Scientist: The surface our nanobody covers is a tyrosine-rich patch of strands, with a helix and loops alongside, on a DUF4189 domain-containing protein from Hymenobacter.

The target sequence is: MKAFLFLAAFILFPLAKSNAQTAAYLCSQTGAYGYCYGNSNVNGCAYNMCVKYGGTSPYSVFSTSSKGYGALVVGTGSNGVRVIGASGGYSSGADAVNRAKNECISRGGQNIYVADTWNDQN

The starting binder is: QVQLVESGGGLVQAGGSLRLSCAASGRTFIGPIMGWFRQAPGKEREFVAAIRRVGGSTYYADSVKGRFTISRDNAKNTVYLQMNSLKPEDTAVYYCAAFGFVDVSLTAENADYWGQGTQVTVSS

Predicted starting complex, target first:
């Protein structure tokens, strides 16, 4: 009975390989972040970028399989450590920016700014 | 994955002008900052100019301020370096560079992607 559930979950999980178009990672301890779009392995790319810039324990803060407009917003959290908000897969650049701002604010970001925007529909 | 391709280099008389272009190809991540470095024979590679994708903030080395202008076309993922009032000391290989992280010093050691370079030669 437990083997049935674990086997089924294991089989489905490997077959659902990520086709993500955008991903972002943050390390809450150091404020390092990484983000990538348009690659075949954006999660790996974003994780490695976060590590490269000092991430000791990166975690995913955003991922989408949708092409479209995206944005990265950077801010300073209440503990003085950098936080981010990210978005992707929007039909409008303005909406992507607004979503990324709201995500950054929800993580306590103050003095926020738009660090990057992109459109990966091409 | 990221390819940066420079163009527009060449031979020019002192006092002349050139415009360099750097196109980032593909849909691959290139980062929030693109810019230019240059390397003259026997010298270290030095920063010339950079521009942010968002907001368009520009940065220039003191040696080129007032003579060089960096700009970008975000739809084409292309940056341009307009070089006016060229001097023989501007002779160098000019390299396009991209920075994947907005919060780093604009030094060669911190650049994540490089083009192959384009030669600019300014004759007396």
């Amino acid at each position: 009975m437990k083997a049935f559930l674990f086997l089924a979950a294991f089989i489905l999980f490997p077959l659902a390989k990520s086709n993500a178009q955008t991903a972002a990672y943050l390390c809450s301890q150091t404020g390092a972040y990484g983000y990538c779009y348009g690659n075949s392995n954006v999660n790996g790319c974003a994780y490695n970028m976060c590590v490269k810039y000092g991430g000791t324990s990166p975690y995913s803060v955003f991922s989408t399989s949708s092409k479209g407009y995206g944005a990265l917003v950077v801010g300073t959290g209440s503990n003085g450590v950098r936080v981010i908000g990210a978005s992707g897969g929007y039909s409008s650049g303005a909406d992507a920016v607004n979503r990324a701002k709201n995500e950054c604010i929800s993580r306590g970001g103050q003095n926020i700014y738009v660090a990057d925007t992109w459109n990966d529909q091409n | 994955q990221v390819q940066l391709v420079e163009s527009g280099g060449g031979l020019v008389q002192a006092g002349g002008s050139l415009r360099l272009s750097c196109a980032a190809s593909g849909r691959t991540f290139i980062g929030p900052i693109m810019g230019w470095f240059r390397q003259a024979p026997g010298k270290e590679r030095e920063f010339v100019a950079a521009i942010r994708r968002v907001g368009g903030s520009t940065y220039y080395a003191d040696s080129v301020k007032g003579r060089f202008t960096i700009s970008r076309d975000n739809a084409k993922n292309t940056v341009y370096l307009q070089m006016n009032s060229l001097k023989p000391e501007d002779t160098a290989v000019y390299y396009c560079a991209a920075f994947g992280f907005v919060d780093v010093s604009l030094t060669a050691e911190n650049a994540d992607y490089w083009g192959q370079g384009t030669q600019v030669t300014v004759s007396s």

Colleague: Numbering runs sequentially along each chain, without an antibody scheme. All structures and effects on binding here are computed, and none has been checked by experiment.

Scientist: The first trial is R52G in the binder's CDR2, where the arginine grazes target Y113, V114 and A115.

Colleague: It is expected to hurt badly, and no reliable pose emerges. Such light contacts don't explain that; perhaps the arginine supports the loop's shape.

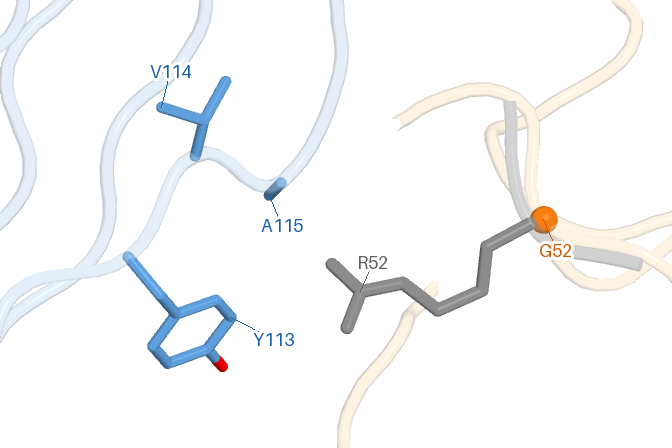
R52G beside target Y113, V114 and A115, with the old side chain gray, the new one orange and target residues blue. Each close-up shows one of several predicted models, with close polar atoms joined by dashes; the text goes by what most predictions agree on, which may be fewer bonds.

Scientist: What about T28Y+R52Q? Binder T28, in CDR1, only brushes target Y37.

Colleague: The pair is predicted to be deleterious, again without a trustworthy pose. Losing R52 may contribute, but the swaps can't be separated. The starting design remains the incumbent, our best so far.

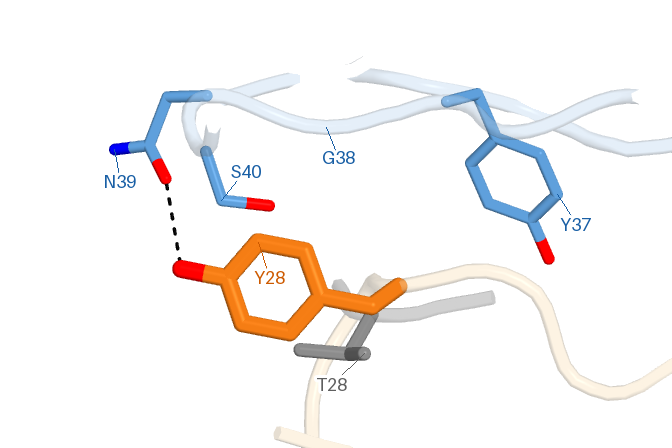
T28Y with target Y37, G38, N39 and S40.

Scientist: And R53K? This CDR2 arginine rests against target D116, forms a salt bridge with it and hydrogen-bonds to the T117 backbone.

Colleague: That is expected to help greatly, and it becomes the incumbent. Lysine keeps the salt bridge and hydrogen bond, though some packing goes, here and at binder R27 and V54. Its compact charged tip may fit better, but the contacts don't account for so large a gain.

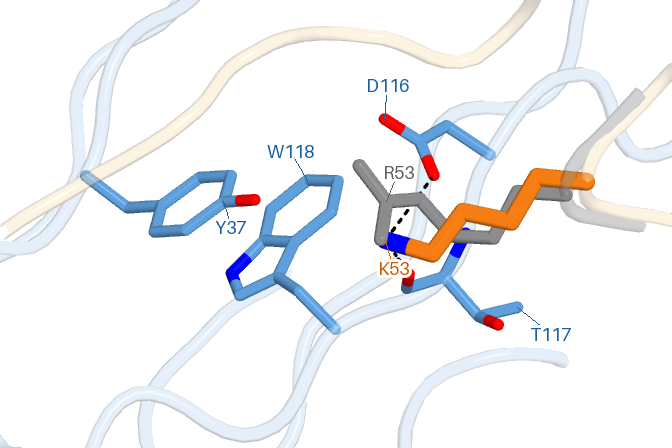
R53K with target Y37, D116, T117 and W118.

Scientist: In CDR3, G100 lies just within reach of target Y35, M49 and Y53. What does G100A do?

Colleague: It is predicted to be deleterious, so glycine stays. Alanine does pack against target M49, but the loop may need glycine's small size or backbone freedom more.

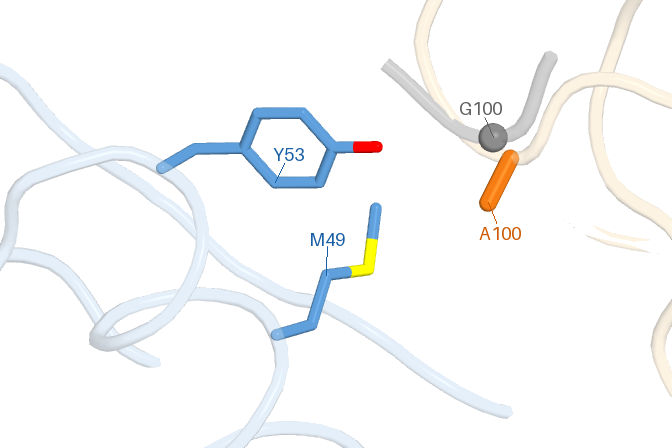
G100A with target M49 and Y53.

Scientist: Take K53H+G100W, replacing that glycine and the lysine that holds target D116 and T117.

Colleague: Together they are expected to hurt severely, and the binder's placement becomes uncertain. Histidine is shorter and mostly uncharged, while tryptophan adds bulk where even alanine is unfavorable. Either could be responsible.

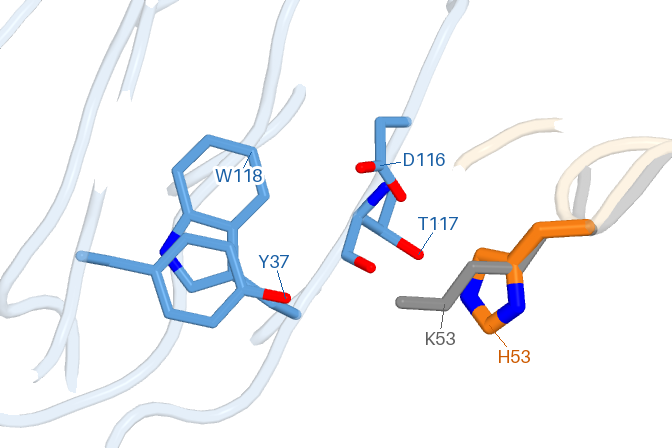
K53H, with the variant laid onto the earlier design's pose, near target Y37, D116, T117 and W118.

Scientist: Binder P32, in CDR1, sits against target D116. How does P32H fare?

Colleague: The swap is predicted to be strongly deleterious. With no dependable pose, I can only infer that histidine crowds the site or that the loop needs proline's rigidity.

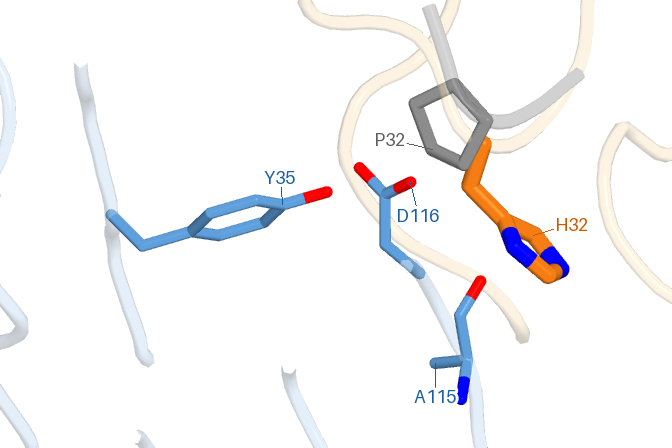
P32H with target Y35, A115 and D116.

Scientist: Consider R27A+F101Q. In CDR1, the R27 backbone hydrogen-bonds to target N122; in CDR3, F101 packs against target Y33, Y53 and R82.

Colleague: This pair is expected to help and gives a new incumbent. A27 rests on N122, while Q101 lies against Y33, M49 and Y53 and hydrogen-bonds to the Y33 backbone. Binder R52 gains a hydrogen bond to the target V114 backbone, and binder D103 loses its salt bridge with R82. Glutamine's amide can bond where phenylalanine cannot, and R27 starts out near the like-charged target K67, so either swap could supply the benefit.

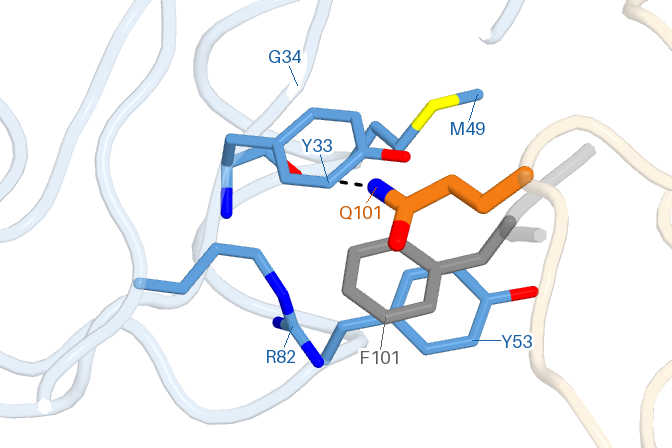
F101Q with target Y33, G34, M49, Y53 and R82.

Scientist: What of K53I? By now the lysine hydrogen-bonds to target Y37 as well as holding D116 and T117.

Colleague: Expect it to hurt a great deal. Isoleucine hardly reaches D116 and makes none of those bonds, and binder F29 loses its backbone hydrogen bond to target N39. This site seems to need a long, positive side chain, so lysine stays.

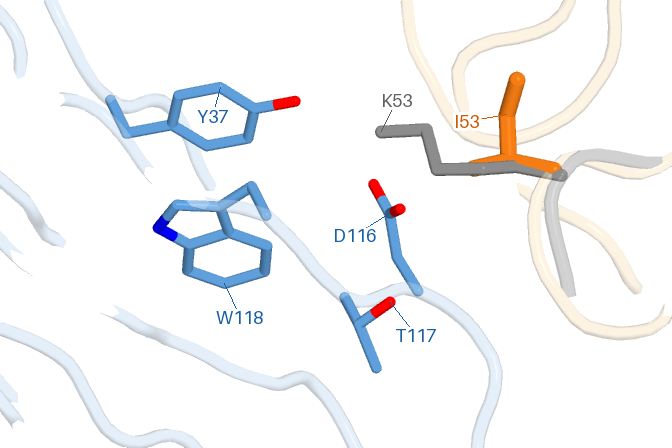
K53I with target Y37, D116, T117 and W118.

Scientist: And P32I, at the proline resting on target D116?

Colleague: It is predicted to be deleterious. Isoleucine still meets D116, but the pose shifts. Binder I30 moves onto target Y35 and Y37, while F29 loses its packing on Y35 and C36 and its backbone pairing with Y37. Proline probably keeps CDR1 aligned with that strand.

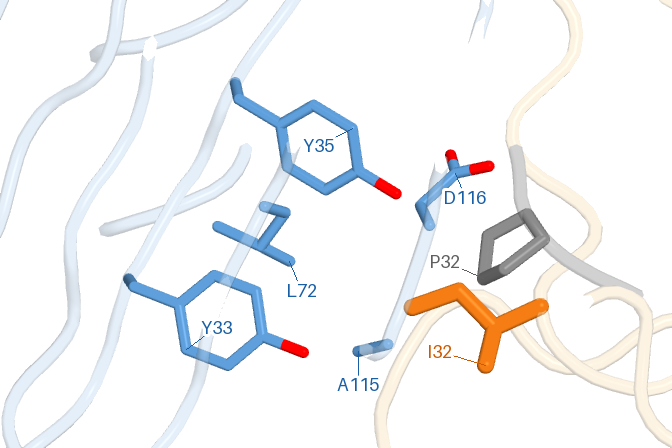
P32I with target Y33, Y35, L72, A115 and D116.

Scientist: In CDR3, the N110 backbone hydrogen-bonds to target Y53. What happens with N110D?

Colleague: The swap is predicted to be neutral and isn't kept. That bond survives, as one might expect of a backbone contact, although binder R52 loses its bond to target V114.

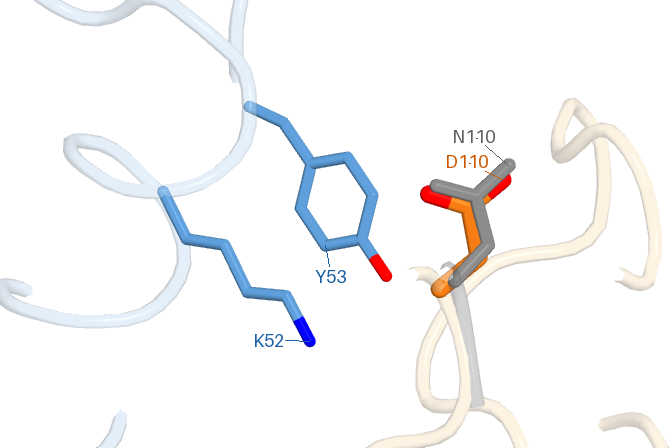
N110D with target K52 and Y53.

Scientist: How about N110L at the same position?

Colleague: It is expected to make little difference, so asparagine stays. Leucine only skims target K52 and Y53, and the hydrogen bond disappears, suggesting that this position contributes little.

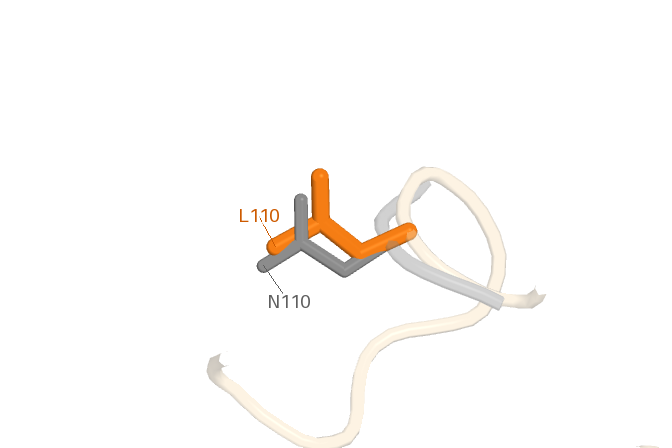
N110L, with no target residue close enough to be drawn.

Scientist: D103, also in CDR3, hydrogen-bonds to target Y113. What does D103G do?

Colleague: That is predicted to be neutral, leaving the incumbent in place. Glycine makes no lasting contact with the target, so the bond appears dispensable in this design.

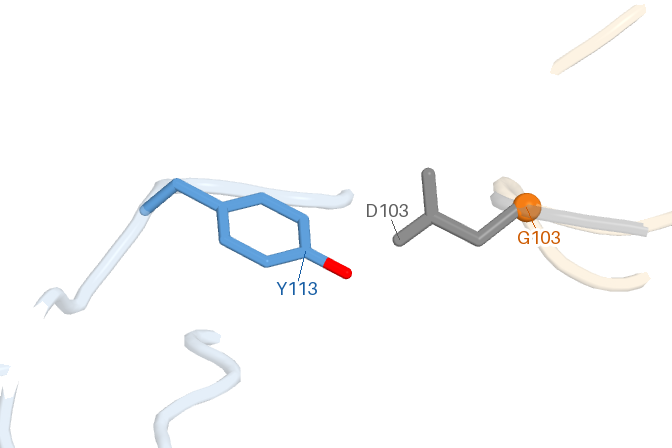
D103G with target Y113.

Scientist: Take D112W. This CDR3 aspartate forms a salt bridge with target K52 and a hydrogen bond with Y53.

Colleague: The swap is predicted to be beneficial and joins the incumbent. Tryptophan gives up those bonds to lie against N48, M49 and K52 on the target's helix. Binder T28 also gains contacts with target Y37, N39 and D120, while binder R52 and V54 let go of V114, and Q101 of M49. Covering methionine and lysine's hydrocarbon stem with a broad ring probably outweighs a charge pair that competes with water.

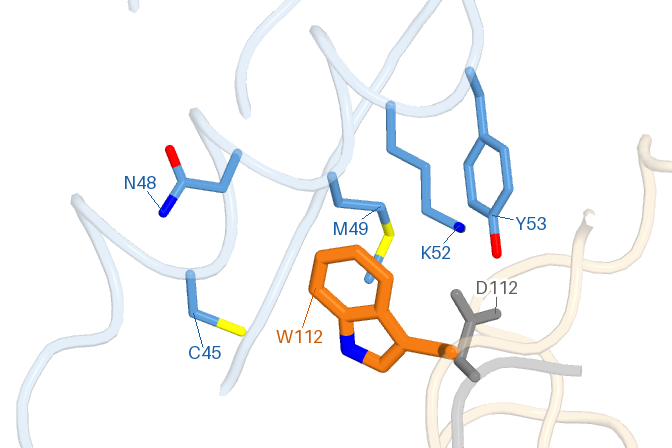
D112W with target C45, N48, M49, K52 and Y53.

Scientist: What about D103Y? The aspartate now hydrogen-bonds to target Y33 and Y113 and packs against both and R82.

Colleague: It is expected to hurt. Tyrosine rests on target V74 and R82 without those bonds, and binder T28 and F29 lose their backbone hydrogen bonds to the target. Since glycine is tolerated in the earlier design, bulk disturbing the fit seems a likelier cause than losing the acid.

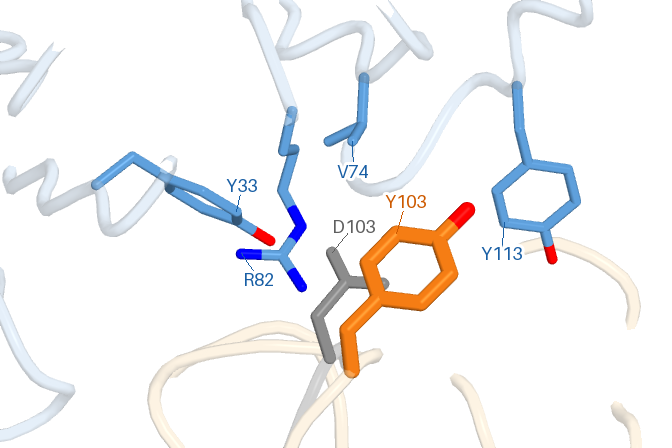
D103Y with target Y33, V74, R82 and Y113.

Scientist: And T28F? The threonine now nestles against target Y37, G38 and D120, with its backbone bonded to N39.

Colleague: This one is predicted to be deleterious, although binder Q101 regains target M49. Phenylalanine touches G38 and N122 but loses Y37, D120 and the N39 bond. A large ring may prevent the close approach that threonine allows.

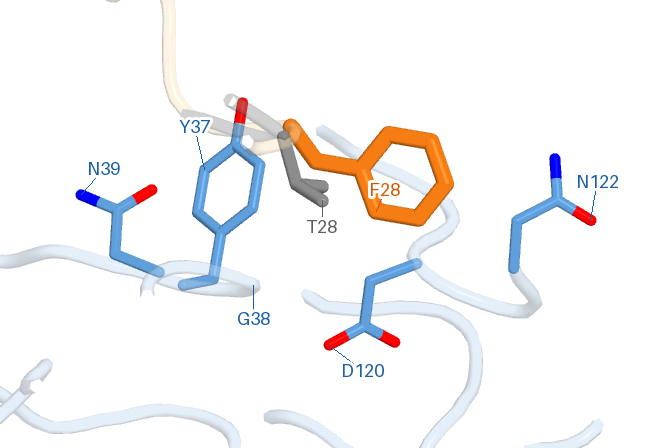
T28F with target Y37, G38, N39, D120 and N122.

Scientist: How does P32S fare, with the proline still against target D116?

Colleague: It is expected to hurt. Serine hydrogen-bonds to target Y35, and CDR1 rearranges its contacts: A27, F29 and I30 gain some, but T28 loses target N39 and D120, and F29 leaves Y35. With histidine, isoleucine and serine all unfavorable, proline's backbone constraint is the likeliest thing missing.

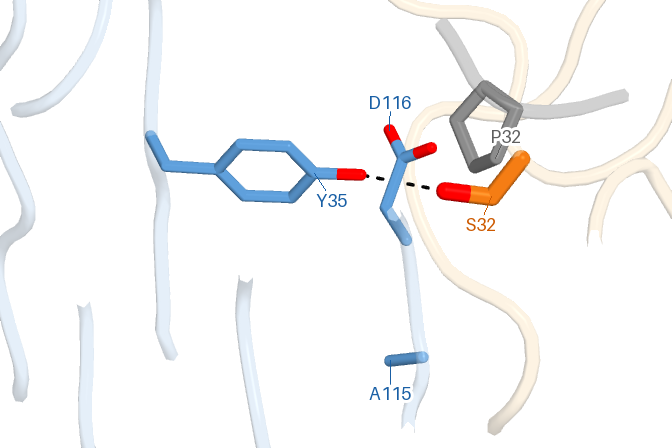
P32S with target Y35, A115 and D116.

Scientist: Which design comes out best overall?

Colleague: The one carrying R27A+R53K+F101Q+D112W. It is predicted to be far better than the start, with a confidently modeled interface.

Its sequence is: QVQLVESGGGLVQAGGSLRLSCAASGATFIGPIMGWFRQAPGKEREFVAAIRKVGGSTYYADSVKGRFTISRDNAKNTVYLQMNSLKPEDTAVYYCAAFGQVDVSLTAENAWYWGQGTQVTVSS

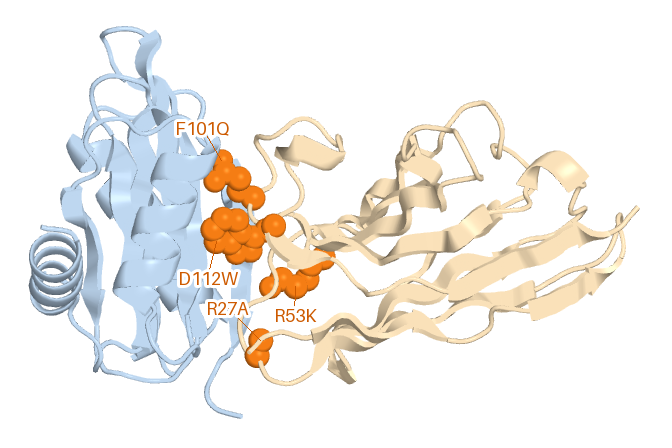
The whole final complex, with the target pale blue, the binder pale orange and side chains that differ from the start as orange spheres.

Scientist: So what does this target want from a binder?

Colleague: The predictions favor a long, positive side chain at binder position 53, lysine over arginine, to meet target D116, T117 and Y37. At binder 112 they favor tryptophan's broad ring over an acid, covering the helix at N48, M49 and K52. In CDR1, the modeled grip comes from a small T28 and an aromatic F29 along target Y35 to N39, apparently held in place by P32. Binder Q101 bonds to the target Y33 backbone and packs against Y53, though it is favored only as a pair with A27.

The predictions also favor keeping binder R52 and G100, despite their sparse contacts. Binder 110 tolerates both aspartate and leucine, and 103 tolerates glycine in the design where it is tried. They argue against aromatic rings at 28 or 103, replacing the proline at 32, and removing the positive charge at 53.